# Mutating a minibinder against an Amycolatopsis anti-anti-sigma factor

The target was an anti-anti-sigma factor from Amycolatopsis.

Target sequence: MDTSSNHVTVTKRLTVAVTVTATGHAVVTVAGELDAATTARFADCLGGTLHPSCGAVVVDLSGVTFCAAAGLRALLNFTGEARVRGVPVAVVADHTAVTRPVQVLQLTQALSLHERLPDALAWLAVPPCPAGSGPHRPAS

Starting binder: SLFDRLMSRFEKKFSKKYGEEGQAVFDVVLQLAVDDPNMSDEEIIKKIEKRLRKRGLDPEKFKDSALDFYHELRELL

The predicted pose of the binder on its target:
């Protein structure tokens, strides 16, 4: 009988990093697992990007290997709040842990989903046209 | 939205019955219902057990209610 284990609750780590691009957009880079234990930190980081001078946000989920329903809710709540403020949001995800539930739960219209970070940045790089030039970014 | 209604309805149901462990069971079952829509009950139970163990949850405590929940979700999806 050789049980040497202590009772250890292993919480999967989540890394959230916020950087600002040369064009002034916030990029929120997420790696690890979004679950009930980690989602509050994710939501707090997202909320922190929406200060008055924020131009646009990229939420890069390409490092996410598990995304619980709470993570999707936090993302949707953030995109709704950003929309109210006129802040465009692009989401990067290419792992089925994120892309599959987005598709099946019919969330693709709520999220501007891109496979790669450069695609998201290119989408956001289309500026609004100066006055008198008409719309530059097409209506979705 | 459909997502908001599903989340609110089932989170309240499982949180009231199972507390914080209920949220984890809900998350496991939702992901499985999304990923694997055409499985026998035997296959569903095996995958539920595997995923519950990975999260440190007792499969014997939750597997039957998780299976019932999987089918309830599949009827809505």
């Amino acid at each position: 009988m050789d049980t040497s284990s202590n009772h250890v609750t292993v919480t999967k780590r989540l890394t959230v990093a916020v950087t600002v691009t040369a064009t002034g957009h916030a990029v929120v880079t997420v790696a690890g697992e979004l679950d009930a234990a980690t989602t509050a930190r994710f939501a707090d980081c997202l909320g922190g990007t929406l200060h008055p001078s924020c131009g646009a946000v990229v939420v890069d989920l390409s490092g996410v290997t598990f995304c619980a329903a709470a993570g999707l809710r936090a993302l949707l709540n953030f995109t709704g709040e950003a929309r109210v403020r006129g802040v465009p949001v692009a989401v990067v995800a290419d792992h089925t842990a994120v892309t599959r539930p987005v598709q099946v739960l019919q969330l693709t219209q709520a999220l501007s989903l891109h496979e790669r970070l450069p695609d998201a940045l290119a989408w956001l790089a289309v500026p609004p046209c100066p006055a008198g030039s008409g719309p530059h970014r097409p209506a979705s | 939205s459909l997502f908001d209604r599903l989340m609110s309805r089932f989170e309240k149901k499982f949180s009231k019955k199972y507390g914080e462990e209920g949220q984890a069971v809900f998350d496991v079952v939702l992901q499985l219902a999304v990923d694997d829509p055409n499985m026998s009950d035997e296959e569903i139970i095996k995958k539920i057990e595997k995923r519950l163990r990975k999260r440190g949850l007792d499969p014997e405590k939750f597997k039957d209610s998780a299976l019932d929940f999987y089918h309830e979700l599949r009827e809505l999806l």

All structures and effects on binding were computed, not measured.

## 1. L30F

Binder L30, in helix 2, had no assignable contacts because the starting design could not be placed reliably on the target. L30F was predicted to bind far more tightly and became the best design so far. F30 settled against target A68, A69, P101 and L105, suggesting that a broad ring anchored this nonpolar patch better than leucine could.

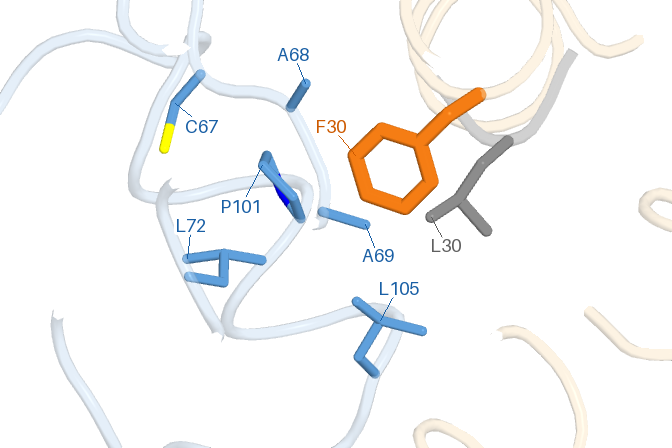
L30F near target A68, A69, P101 and L105, with the old side chain gray, the new one orange and target residues blue. Dashes in these pictures mark polar contacts in a single prediction; the discussion ignores those that don't recur across predictions.

## 2. Q31F

Next door, binder Q31 rested against target F66. All told, the Q31F variant bound more strongly in the prediction and was kept. F31 touched both F66 and A97, probably covering them better than a polar amide. Binder F30 also reached target L72, binder R51 met F66, and binder D35 gained a backbone hydrogen bond with target R100.

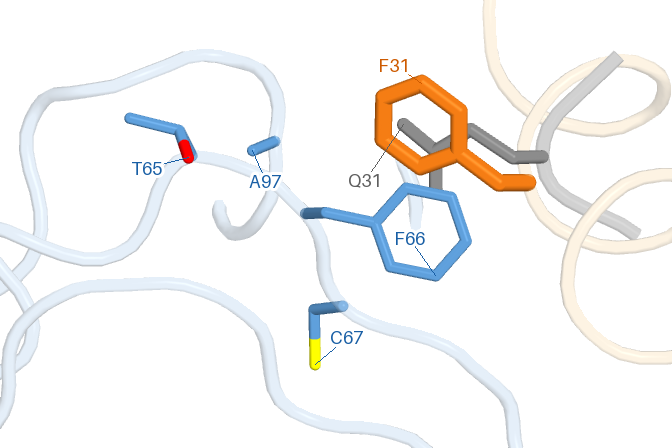
Q31F beside target F66 and A97.

## 3. R55Y

Binder R55, in helix 3, formed salt bridges with target E33 and D35 and leaned on F66, near the like-charged R13. Compared with the best design so far, R55Y produced looser predicted binding and was dropped. Y55 kept only a hydrogen bond to target D35. Binder R51 picked up E33, but apparently could not make up for the lost charge and packing.

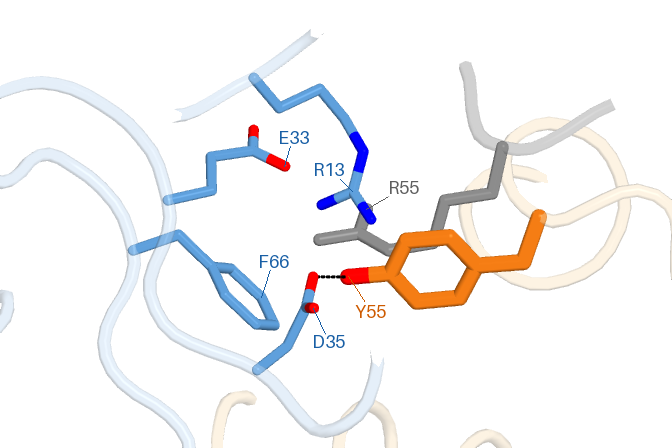
R55Y among target R13, E33, D35 and F66.

## 4. P37E

Binder P37, in a loop, only grazed target R100. With P37E in place, predicted binding stayed level, so proline remained. Despite its complementary charge, E37 found no lasting partner, and binder D35 lost its hydrogen bond with R100.

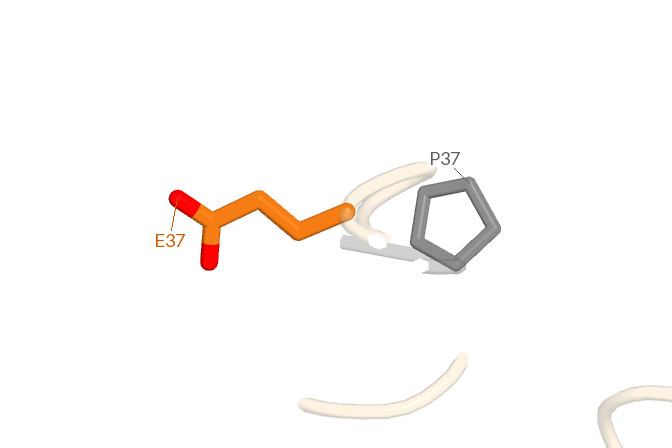
P37E, with the old binder laid onto the new pose and no target residue close enough to draw.

## 5. V34F

Binder V34, in helix 2, touched target P101 and V104 and made a backbone hydrogen bond with R100. Carrying V34F, the binder improved in predicted binding, and the mutation was kept. F34 preserved those interactions and added packing against R100 and L105, probably burying more nonpolar surface. Binder F3 also reached target L107, and binder R51 paired with target E33.

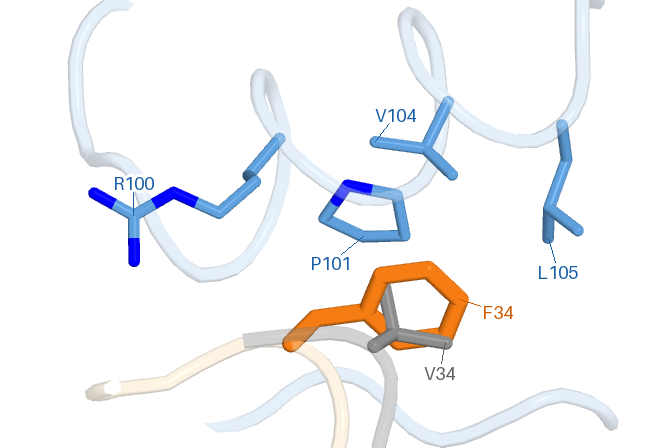
V34F against target R100, P101, V104 and L105.

## 6. L77V

The binder's last residue, L77, brushed target V104 and L105. On this prediction, L77V made binding no different, and it was not adopted. V77 nestled against V104, but this terminal contact seemed to matter little.

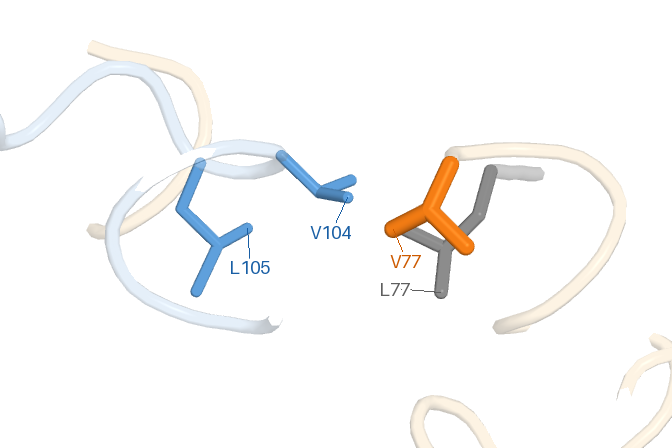
L77V near target V104 and L105.

## 7. D27M

Binder D27, in helix 2, hydrogen-bonded to the backbone of target A36 and lay against target A68 and the like-charged D35. D27M was predicted to bind far more loosely and was discarded. No reliable pose remained. Methionine removed the charge repulsion, but its longer side chain presumably fitted poorly and could not replace the hydrogen bond.

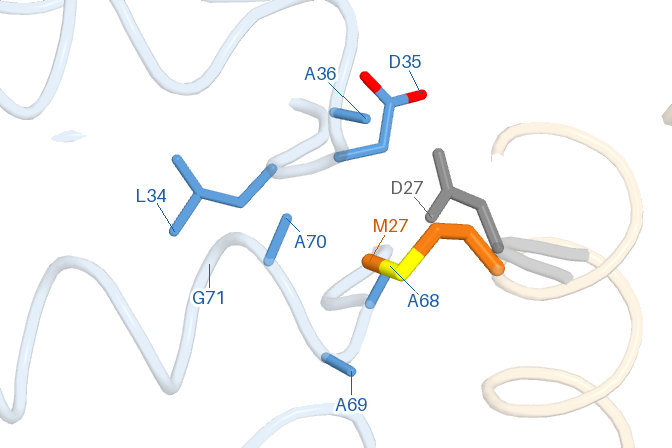
D27M laid onto the earlier design's pose, near target D35, A36 and A68.

## 8. F26M+F30I

In helix 2, binder F26 touched target A69, while F30 spanned A68, A69, L72, P101 and L105. All told, the F26M+F30I variant bound much more weakly in the prediction and was dropped. It could not be placed with confidence. Losing the widely connected F30 ring was a plausible cause, though this variant alone could not separate the mutations.

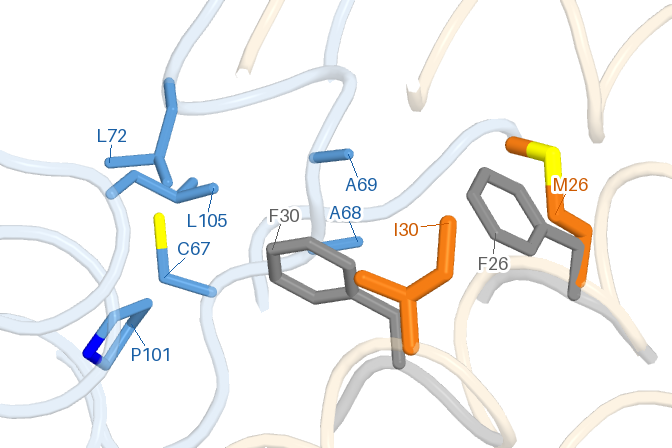
F26M+F30I near target A68, A69, L72, P101 and L105.

## 9. R55K

Binder R55 still paired with target E33 and D35 and rested on F66. Against the best design so far, R55K produced equivalent predicted binding, and arginine stayed. K55 lost the E33 salt bridge but held target D35 and F66, suggesting that a long, positive side chain sufficed. Binder F3 and K54 slipped off target L107 and E33, respectively, without evident cost.

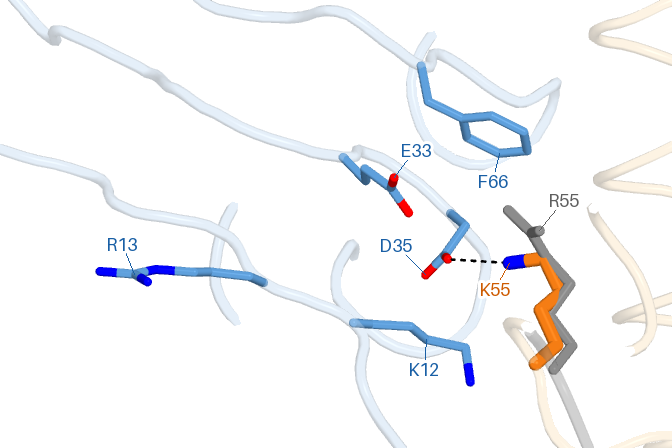
R55K among target R13, E33, D35 and F66.

## 10. F26L

Binder F26 touched only target A69. With F26L in place, predicted binding held steady, and the mutation was not kept. L26 made no persistent contact, implying that the ring contributed little. Elsewhere, binder R55 met target R13, and binder F34 lost its hydrogen bond with target R100.

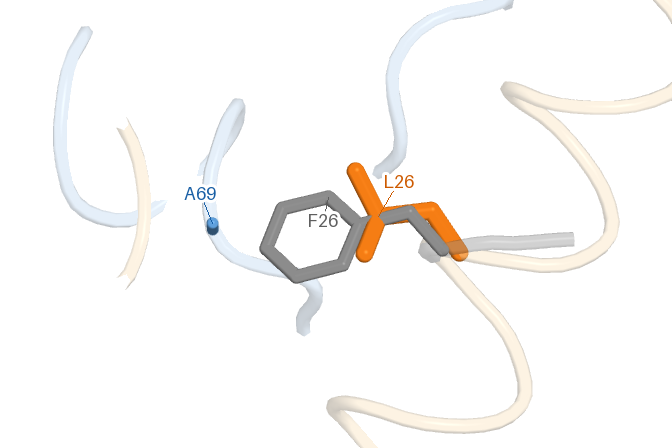
F26L beside target A69.

## 11. R55Y

Tyrosine again replaced binder R55, the partner of target E33, D35 and F66, now with binder F34 present. Carrying R55Y, the binder was impaired in predicted binding, so arginine remained. Y55 once more made only a hydrogen bond to target D35, while binder K54 lost target E33 and F34 lost its hydrogen bond. Given that lysine was tolerated, this acidic patch appeared to favor a positive charge.

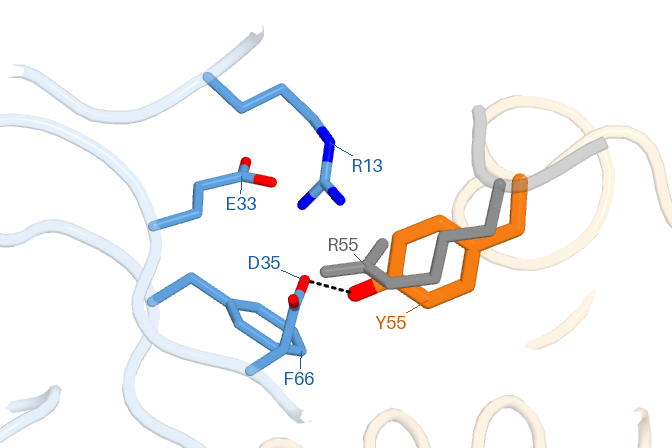
R55Y near target R13, E33, D35 and F66.

## 12. F26M

Binder F26, resting on target A69, was now changed to methionine alone. On this prediction, F26M left binding about the same, and it was not adopted. M26 had no stable contact, and the binder's F3 and K54 lost target L107 and E33. This tolerance pointed to F30I as the main cause of the decline in variant 8.

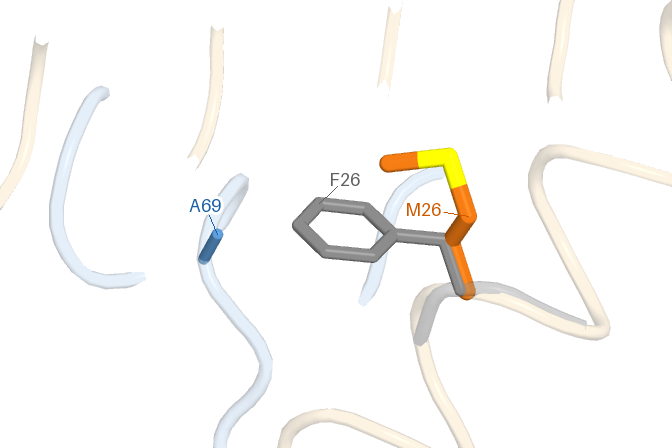
F26M beside target A69.

## 13. F3H+F34M

Binder F3, in helix 1, covered target A69, L72, R73, L76, L105 and L107, while binder F34 lay across R100, P101, V104 and L105. F3H+F34M was predicted to bind more loosely and was discarded. H3 merely skimmed L105, whereas M34 lost only the packing against R100. Binder M7 also left target A69, and binder R51 and K54 left target E33. Polar histidine probably suited the largely hydrophobic patch poorly, but neither mutation was tested alone.

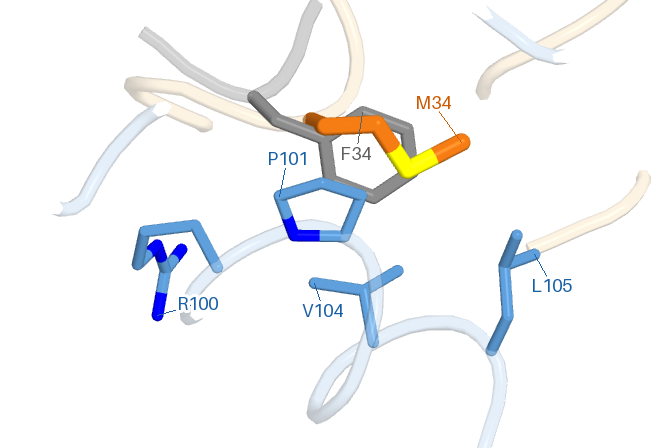
F34M against target R100, P101, V104 and L105.

## 14. D27I+D36N

Binder D27 hydrogen-bonded to the backbone of target A36, and binder D36, in a loop, lightly touched target R100. All told, the D27I+D36N variant bound far more weakly in the prediction and was dropped. No dependable pose emerged. The resemblance to D27M suggested that a nonpolar residue at position 27 was responsible, although D36N may have contributed.

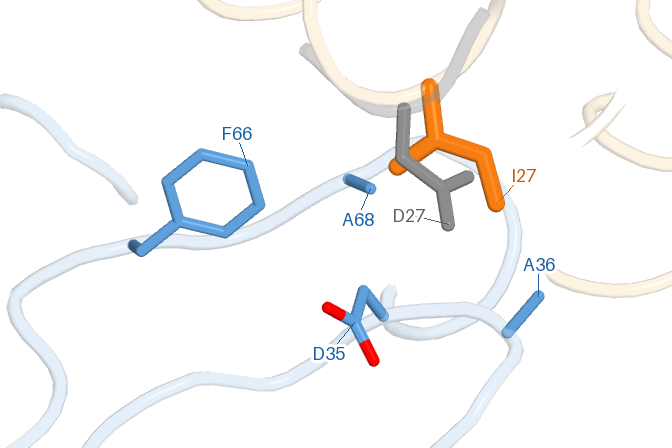
D27I laid onto the earlier design's pose, near target D35, A36, F66 and A68.

## 15. Q23E+R51H

Binder Q23, in helix 2, touched target A36, while binder R51, in helix 3, paired with target E33 and rested on F66. Compared with the best design so far, Q23E+R51H produced tighter predicted binding, and both mutations were kept. E23 retained A36 and H51 retained F66, but the salt bridge vanished, as did binder F3's contact with target L107. These contacts did not explain the gain, and neither mutation could be credited alone.

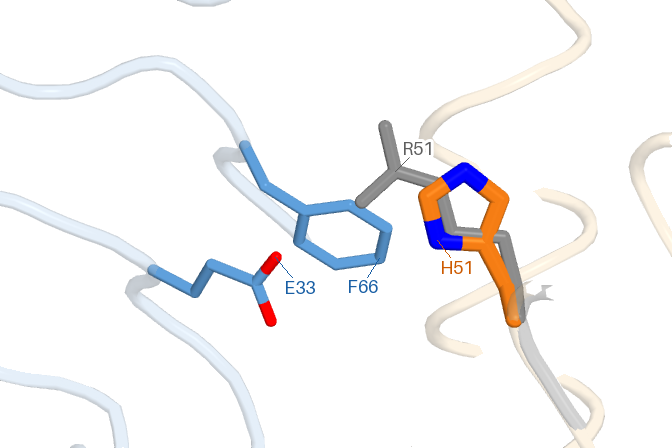
R51H near target E33 and F66.

## 16. D27S+F31Y

Binder D27 lay against target D35, A36, F66 and A68, still hydrogen-bonded to A36, while binder F31 touched F66. With D27S+F31Y in place, predicted binding stayed level, and the pair was not adopted. Y31 held F66, and S27 kept the hydrogen bond and its contacts with target D35 and F66, though binder E23 lost A36. Position 27 therefore seemed to need a small hydrogen-bonding side chain more than a negative charge.

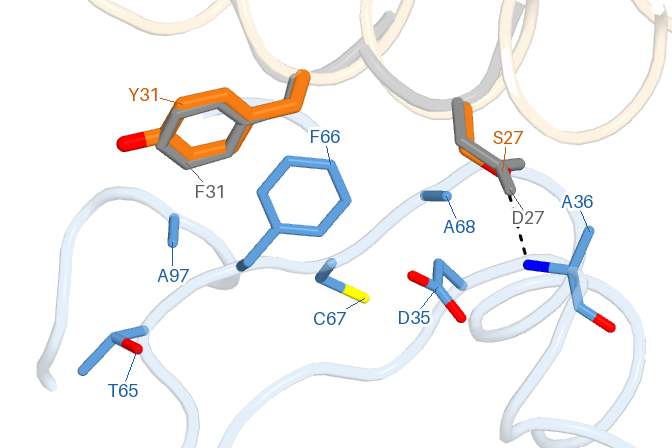
D27S+F31Y near target D35, A36, F66 and A68.

## What the target wants from a binder

The best design overall was variant 15, carrying Q23E+L30F+Q31F+V34F+R51H. It had a confidently modelled interface and far stronger predicted binding than the start.

Final binder: SLFDRLMSRFEKKFSKKYGEEGEAVFDVVFFLAFDDPNMSDEEIIKKIEKHLRKRGLDPEKFKDSALDFYHELRELL

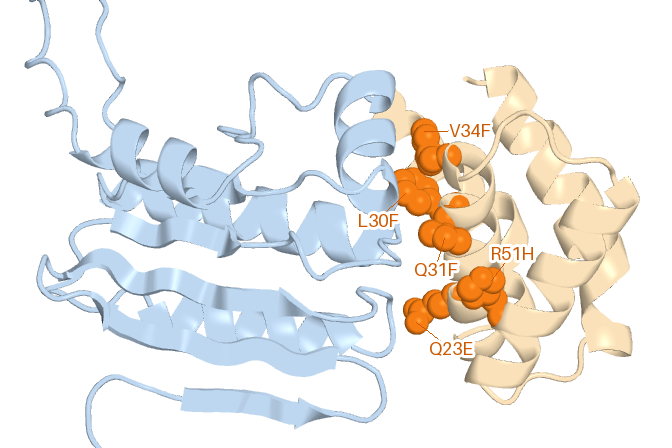
The final complex, with the target pale blue, the binder pale orange and side chains that differ from the start as orange spheres.

The predictions favored aromatic rings along binder helix 2: F30 over target A68, A69, L72, P101 and L105, F34 over R100, P101, V104 and L105, and phenylalanine or probably tyrosine at 31 against F66. Binder F3 extended this hydrophobic cover toward target R73 and L76.

Beside that core, they favored a small polar residue at binder position 27 to hydrogen-bond with the backbone of target A36, and arginine or lysine at 55 facing target E33 and D35. Binder E23 and H51 were favored as a pair, while positions 26, 37 and 77 tolerated the mutations tried.

The predictions argued against larger nonpolar side chains at binder position 27, leucine or isoleucine at 30, tyrosine at 55, and replacing F3 and F34 together with histidine and methionine.